# An antibody Fv against HypC, one interface position at a time

The starting design was an antibody Fv modelled against HypC, a bacterial hydrogenase assembly protein. All structures and outcomes here were computed rather than measured.

Target: MCLGIPMRIKKIKGDFADVESARLIRTVNIQMLPQIQAGDYVIVHAGFAIQKLDPARAKETLKMIDEIH

Starting design: VH: QVQLQQSGAELVKPGASVKLSCKASGYTFTSYYMHWVKQRPGQGLEWIGEIYAGDGKTNYNQIFEGKATLTVDKSSTTAYLQLSSLTSEDSAVYYCARTKQYTPPMDYWGQGTSVTVSS VL: DIVMTQSPSSLTVTAGEKVTMTCKSSQSYVDSSNSDIYLTWYQQIPGQPPKLLIYWVSERYSGVPDRFTGSGSGTDFTLTISSVQAEDLAVYYCQNDYDLVITFGVGTKLELK

Here is the predicted structure of the unmutated complex.
């Protein structure tokens, strides 16, 4: 089972977007998620954004991950 | 409890270098970013840069490239700021501040280290 | 580069008054309705380091009194203190994080009569 860390869409570049997590930026394919926008939170798997998240739940998840440390 | 204990005040001459320290305790040092922030007397805050304590990877404000060098020592849980080729413009209080890995704010700050550059 | 403009530069009020101060970024963080994720407010009491008040535009940090409220979107953000107390005498800084570059506003100084 793969639980993804929420990543925020920073910049959309056609079929791809830059996403940010833990102050790292990487490029992912967004073709599986129509109408994705900058600022949306997504789960990434195998270089693809596969699920759009509710922003409030994504932020809650990020806080919880940080509390584990 | 989280503490960031910074080294004492520095009085240095122009052209010299200085290395400031920030000793962290009360948390897992290698899982957090350490930031450095400059504040000149009576002025606002300037971000110098950040270092991830886990791998030593740095990200600098471009205006401090060549001026500032950030390092960490994992075994002593200490972060360092080295300032080179000092001028009077470098006279300031320097703060260390941490951020968590996945959420954005600087939640804990050191007490600051005053650097005075005078001939 | 993003410039953060804070206004007013200073405020003088009496205890119990409502205070509003603003922070404006030179560019929107995003081209769309998302916005706001890395806008942070700090309080710096004279002689002390800054302290975290609010992050993600409107999230109060643990232990921050509920008289402090953050709001805004796009390029325009506000910090409101609903009833100013004597201990609120400080300089208030906003901060953004755009493309991994952190920028602070120049601060708003709050003074009490």
């Amino acid at each position: 089972m793969c639980l993804g860390i929420p990543m925020r869409i920073k910049k959309i570049k056609g079929d791809f977007a830059d996403v940010e997590s833990a102050r790292l930026i990487r490029t992912v394919n967004i073709q599986m998620l129509p109408q994705i926008q900058a600022g949306d939170y997504v789960i990434v798997h195998a270089g693809f954004a596969i699920q759009k998240l509710d922003p409030a739940r994504a932020k809650e998840t990020l806080k919880m991950i940080d509390e584990i440390h | 409890q989280v503490q960031l204990q910074q080294s004492g005040a520095e009085l240095v001459k122009p052209g010299a270098s200085v290395k400031l320290s920030c000793k962290a305790s009360g948390y897992t040092f290698t899982s957090y970013y350490m930031h450095w922030v400059k504040q000149r007397p009576g002025q606002g805050l300037e971000w110098i840069g950040e270092i991830y304590a886990g791998d030593g990877k740095t990200n600098y404000n471009q205006i401090f490239e060549g001026k500032a060098t950030l390092t960490v020592d994992k075994s002593s849980t200490t972060a360092y700021l080295q300032l080179s080729s000092l001028t009077s413009e470098d006279s300031a209080v320097y703060y260390c501040a941490r951020t968590k890995q996945y959420t954005p704010p600087m939640d804990y700050w050191g007490q600051g280290t005053s650097v005075t550059v005078s001939s | 580069d993003i410039v953060m403009t804070q206004s007013p530069s200073s405020l003088t009020v009496t205890a119990g008054e409502k205070v509003t101060m603003t922070c404006k970024s030179s560019q929107s963080y995003v081209d769309s309705s998302n916005s706001d994720i890395y806008l942070t407010w700090y309080q710096q009491i004279p002689g002390q380091p800054p302290k975290l008040l609010i992050y993600w535009v409107s999230e109060r940090y643990s232990g921050v009194p509920d008289r402090f409220t953050g709001s805004g979107s796009g390029t325009d953000f506000t910090l409101t203190i609903s009833s100013v107390q004597a201990e609120d005498l400080a300089v208030y800084y906003c901060q953004n994080d755009y493309d991994l570059v952190i920028t602070f506003g120049v601060g708003t100084k709050l003074e009490l009569k």

Numbering runs sequentially along each chain, and binder residues are marked VH or VL. In CDR-H3, VH K100 through T103 gathered around D66 on a target helix, with VH Y102 also lying against target I5, A22, L62 and I65. VL Y55, W56 and E59 met K63 on the same helix. Target R23, in a loop, formed salt bridges with VH E50 and VL D97 and was flanked by VH Y33 and VL L100. CDR-L1 reached across to the target's strands, near R8, E20 and Y41.

Each step was built on the current lead, initially this design, and compared with it.

## CDR-H3 and the target helix

Step 1 combined VH Y102W, VH T103P and VL Y55R, and the predicted verdict was a greatly impaired binder. Tryptophan enlarged the ring beside target L62 and I65, proline removed the groups through which VH T103 could donate hydrogen bonds to target D66, and arginine put a positive charge near target K63. Any of these could have hurt, and no reliable pose emerged to separate them.

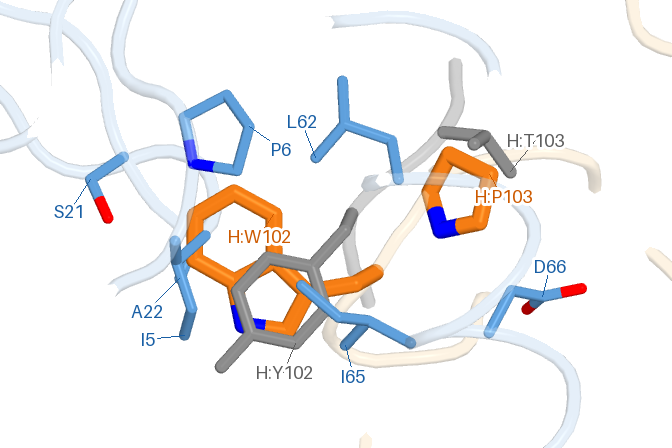
VH Y102W and T103P near target I5, A22, L62, I65 and D66, with old side chains gray, new ones orange and target residues blue. Dashes in these pictures mark polar contacts in a single prediction; the text goes by what most predictions agree on, which may be fewer bonds.

Step 2 tried VH Y102V with VL S32L and S33L; modelled binding dropped sharply. Valine is hydrophobic but has much less reach than tyrosine. VL S32 had touched target Q37, while VL S33 had no consistent partner. The variant's placement was uncertain, so the cause was too.

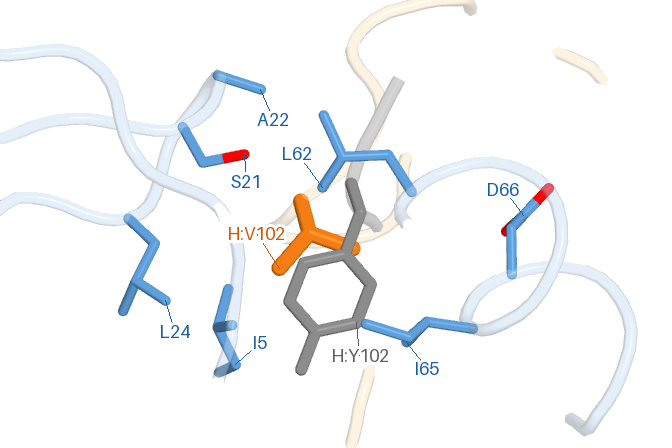
VH Y102V beside target I5, A22, L62, I65 and D66.

In step 3, VH Y102G alone made the predicted strength of binding shrink drastically, again without a trustworthy pose. The tyrosine had linked the target helix to I5 and A22. Glycine probably left that space empty, and may also have loosened CDR-H3.

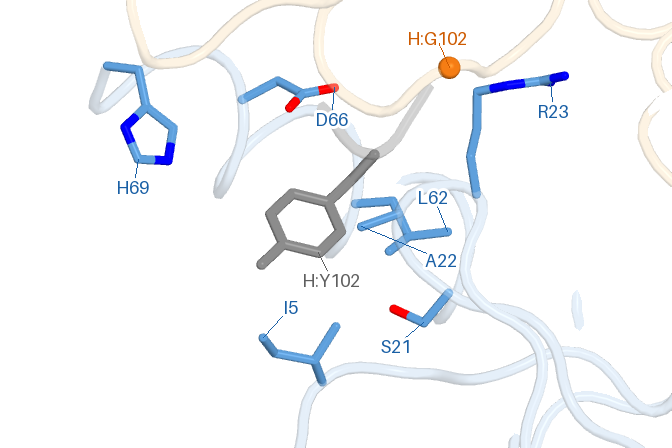
VH Y102G laid onto the earlier design's pose, near target I5, A22, L62 and D66.

## Between the light-chain loops and CDR-H3

For step 4, VL S35T, the computed binding verdict was steady. Serine and threonine both only grazed target R8, so the extra methyl group apparently had little to do. The serine stayed.

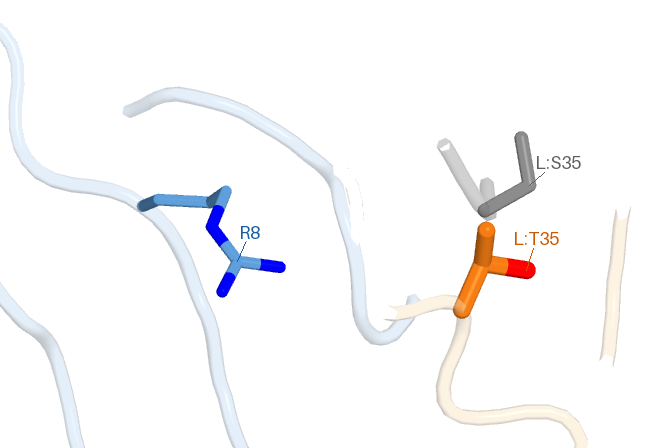
VL S35T next to target R8.

With VH Y102N and VL L100K in step 5, predicted association was disfavored relative to the current lead, and the pose was unreliable. Asparagine gave up the aromatic ring. Lysine replaced a leucine that had rested against target E20, R23 and I25, bringing a positive charge close to that arginine. Neither mutation could be singled out.

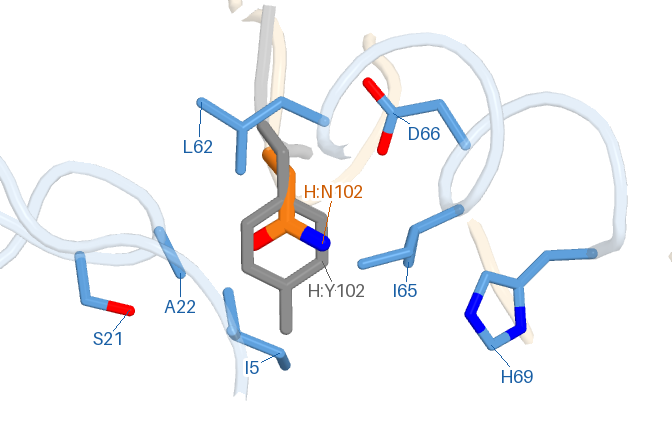
VH Y102N among target I5, A22, L62, I65 and D66.

Step 6 paired VH Q101R with VL E59D and gave a roughly equivalent binder in the prediction. The arginine kept the backbone hydrogen bond to target D66 and added contact with A22, while the shorter aspartate still formed a salt bridge with target K63. The main interactions survived, and the current lead was unchanged.

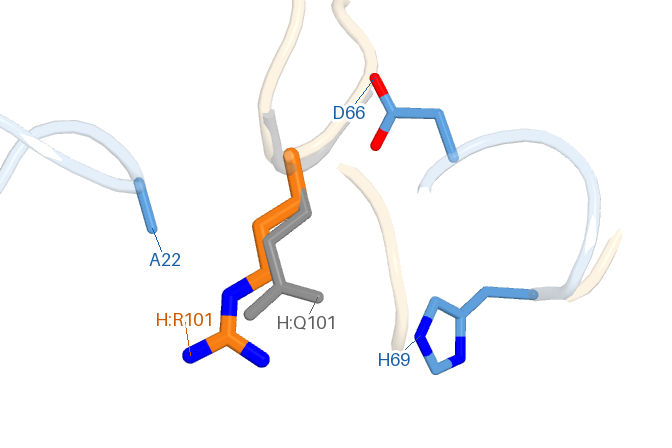
VH Q101R near target A22, D66 and H69.

Step 7 tried VL S33A, and binding held about steady, per the model. The serine had no lasting contact and the alanine merely brushed target A38, as might be expected at the rim of an interface. It was not kept.

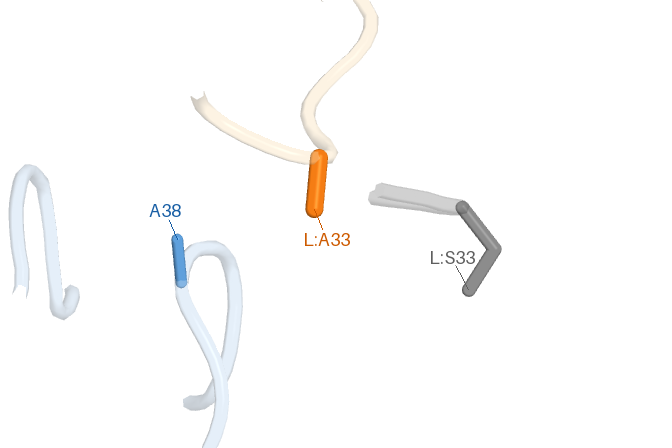
VL S33A near target A38, with the old binder laid onto the new pose.

In step 8, VH Q101R with VH Y102N, the predicted strength of binding persisted at about the same level. The asparagine lost target I5, A22 and I65, but kept L62 and the backbone bond to D66, and added its own hydrogen bond to D66. The arginine touched A22 but lost its backbone bond to D66. The new contacts may have offset the missing ring, so tyrosine was not indispensable in every setting. Neither mutation was carried forward.

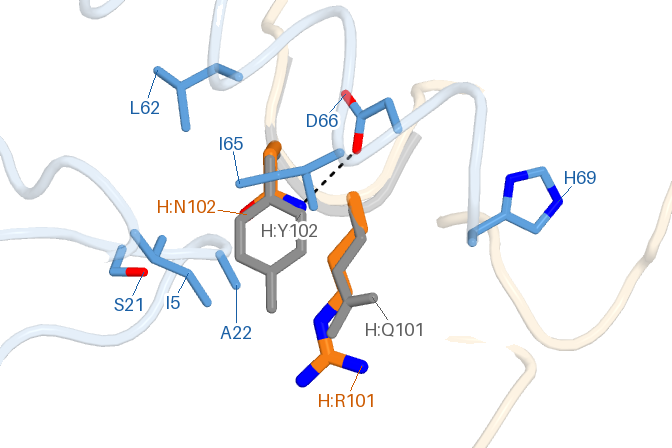
VH Y102N and Q101R around target I5, A22, L62, I65 and D66.

## CDR-L1 and the target's strands

For step 9, VL S32R with VL Y55V, the computed binding verdict worsened. The arginine gained a hydrogen bond to target Q37 and a salt bridge with D40, but the valine no longer reached target K63. Aromatic rings pack well along a lysine's hydrocarbon stem, and that loss may have outweighed polar gains at the rim.

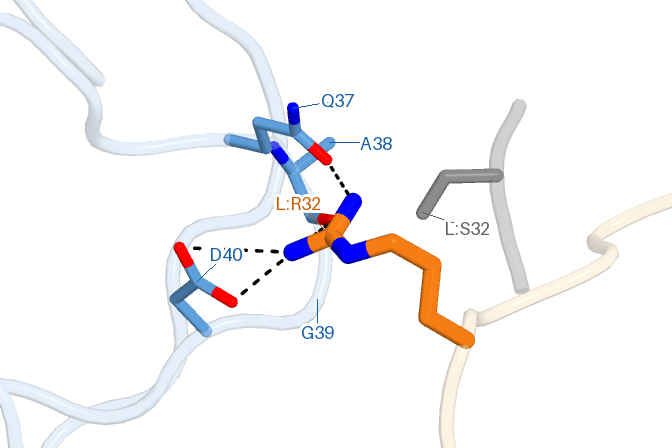
VL S32R near target Q37 and D40, with the old binder laid onto the new pose.

Step 10 brought together VH Y33A, VL S32G and VL Y38W, and predicted association fell below that of the current lead. The alanine lost both the hydrogen bond to target A22's backbone and the packing on R23, and the glycine scarcely met target Q37. The tryptophan lay against target R8 and E20 without the tyrosine's hydrogen bond to E20. Elsewhere, VL D36 gained a hydrogen bond to target Y41, but VL Y55 lost target K63 and VL L100 lost its backbone bond to R23. The weakened grip around R23 was one plausible cause.

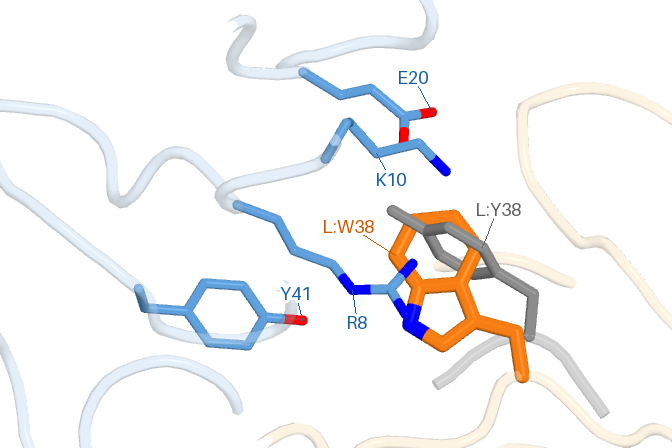
VL Y38W beside target R8, K10, E20 and Y41.

Step 11, VH Y102S with VL I37E, was predicted to be a much poorer binder, with no dependable pose. Serine offered little to fill the tyrosine's site, and glutamate put a charge where isoleucine had packed against target R8 and Y41. Given step 3, the first change might have been enough.

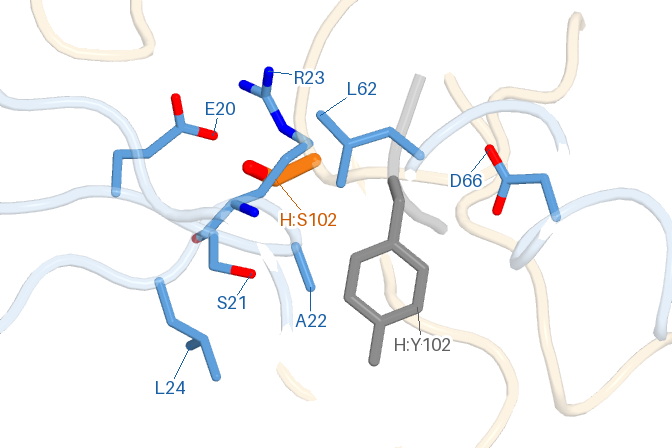
VH Y102S laid onto the earlier design's pose, near target A22, L62 and D66.

Step 12 tried VL I37W, Y38H and D99M; modelled binding rose. The tryptophan and histidine made only glancing contacts, giving up the packing on target Y41 and the hydrogen bond to E20. The methionine settled against target K10, D18 and I25, where aspartate had hardly made contact. A flexible, uncharged side chain plausibly suited a patch containing both an isoleucine and an acid, though its share was not isolated. All three mutations entered the current lead.

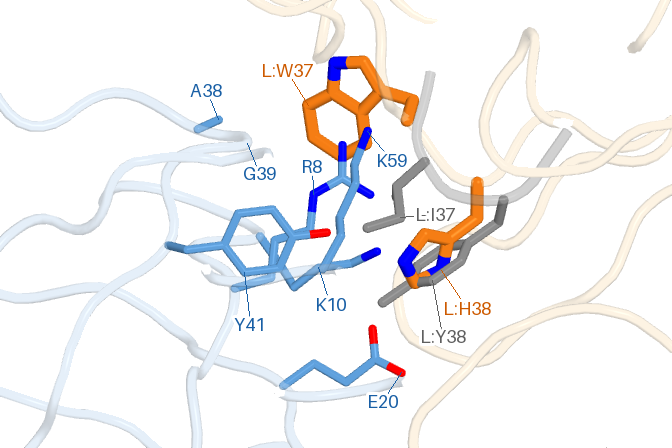
VL Y38H and I37W near target R8, K10, E20 and Y41.

## Around target R23

In step 13, VH E50Y made the predicted strength of binding shrink severely, and the complex could not be placed with confidence. The glutamate had formed a salt bridge with target R23. Tyrosine removed that charge and added bulk, either of which could have disrupted the arginine's site.

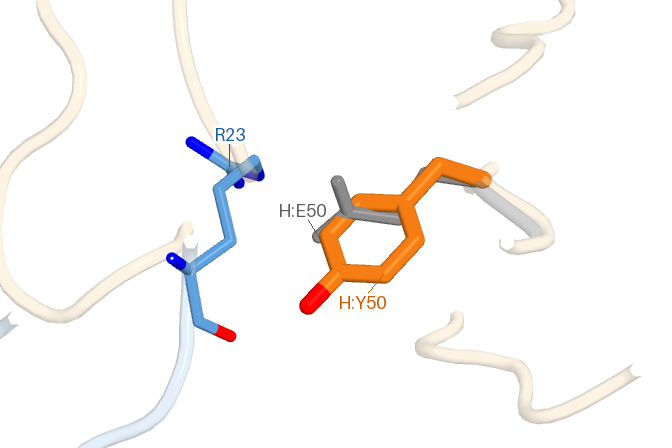
VH E50Y laid onto the earlier design's pose, beside target R23.

For step 14, VL L100D, the computed binding verdict was far worse. The aspartate still touched target R23, but lost the backbone hydrogen bond to it and the packing on I25, and sat close to the negative charge of target E20. Repulsion and lost hydrophobic contact likely outweighed new contacts from VH S31 to target H69 and VL Y29 to target K10. Being near an arginine did not make this a good place for an acid.

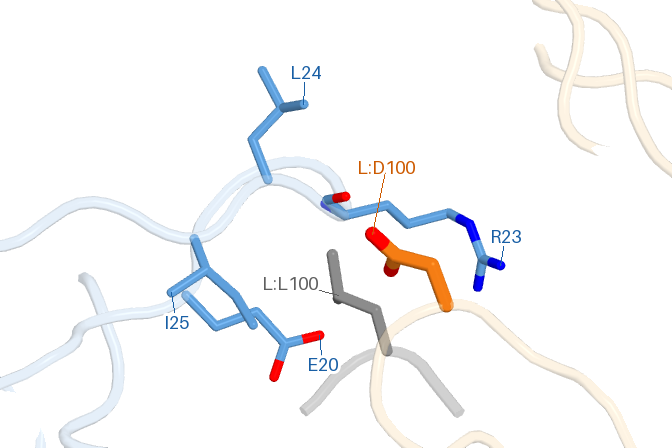
VL L100D among target E20, R23, L24 and I25.

## Across the helix and strands

With VH T103I, VL W37M and VL M99D in step 15, predicted association was weaker than for the current lead. Isoleucine kept the contacts with target L62 and K63 and the backbone bond to D66, but lacked threonine's side-chain hydrogen bond to D66. VL position 37 still only skimmed target R8, and restoring aspartate at VL 99 gave up the packing on target K10, D18 and I25. The changes at VH 103 and VL 99 were the likelier causes.

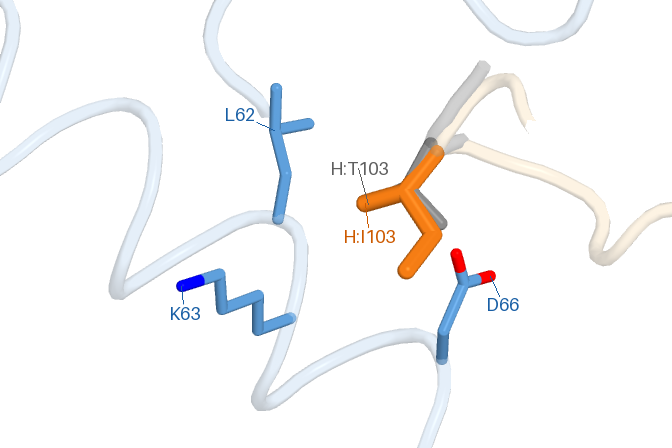
VH T103I against target L62, K63 and D66.

Step 16 applied VH Q101R and VL E59D to the current lead, and the predicted verdict was an improved binder. Both positions kept their partners: target A22 and D66 for the first, K63 for the second. VH S31 gained contact with target H69, but the contacts did little to explain why a pair that was neutral in step 6 helped here. Both mutations were kept.

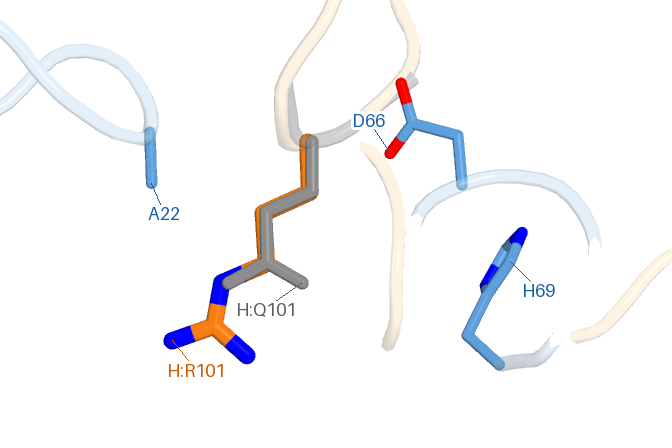
VH Q101R beside target A22, D66 and H69.

Step 17 tried VL H38Q, and binding rose, per the model. Glutamine kept the histidine's packing against target R8 and added a hydrogen bond to K10. Its flexible amide, a good acceptor for lysine, probably accounted for the gain, and the mutation was kept.

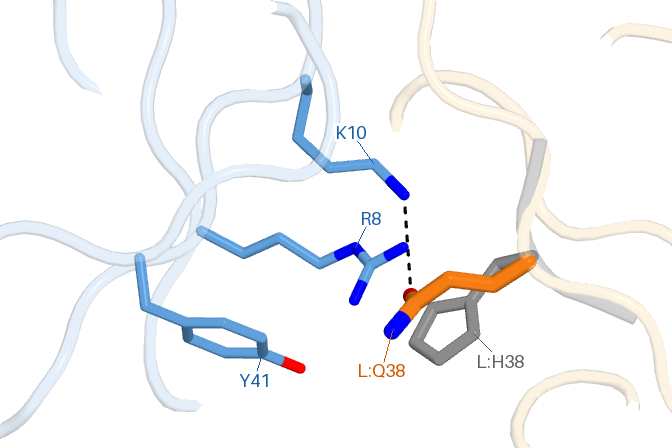
VL H38Q near target R8, K10 and Y41.

## The whole interface

The design from step 17 was the best overall, predicted to bind far better than the start and with a confidently modelled interface. It carried VH Q101R and VL I37W, Y38Q, E59D and D99M.

Final design: VH: QVQLQQSGAELVKPGASVKLSCKASGYTFTSYYMHWVKQRPGQGLEWIGEIYAGDGKTNYNQIFEGKATLTVDKSSTTAYLQLSSLTSEDSAVYYCARTKRYTPPMDYWGQGTSVTVSS VL: DIVMTQSPSSLTVTAGEKVTMTCKSSQSYVDSSNSDWQLTWYQQIPGQPPKLLIYWVSDRYSGVPDRFTGSGSGTDFTLTISSVQAEDLAVYYCQNDYMLVITFGVGTKLELK

Unmutated parts of CDR-L1 also made contacts absent at the start. VL D36 formed salt bridges with target R8 and K10, and VL N34 and D36 made backbone hydrogen bonds with target I12 and K10, respectively.

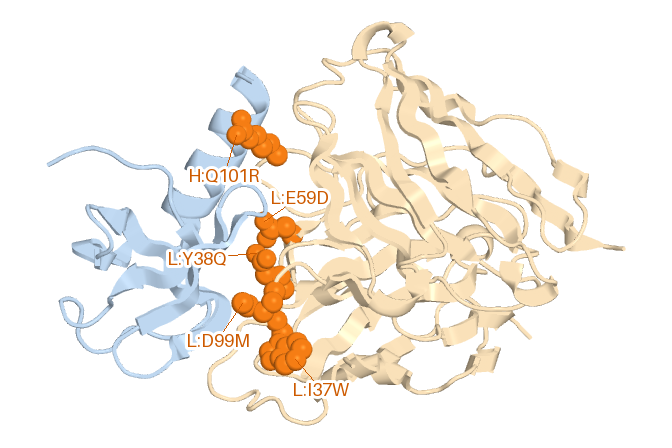
The final complex, with the target pale blue, the binder pale orange and side chains that differ from the start as orange spheres.

## What HypC wants from a binder

At the helix, the predictions favor tyrosine at VH 102, spanning target I5, A22, L62 and I65, and threonine at VH 103 to hydrogen-bond with D66. Target K63 appears to suit an aromatic neighbor at VL 55 and an acid at VL 59. Around target R23, they favor keeping the acids at VH 50 and VL 97, tyrosine at VH 33 and leucine at VL 100. Along the strands, they favor glutamine at VL 38 facing target K10, and designs with methionine at VL 99 covering I25.

The predictions argue against putting an acid at VL 100 beside target E20, trading VH E50 for a bulky neutral ring, or shrinking VH Y102 without compensating contacts. Small changes at VL 33 and 35, on the rim, offered little either way.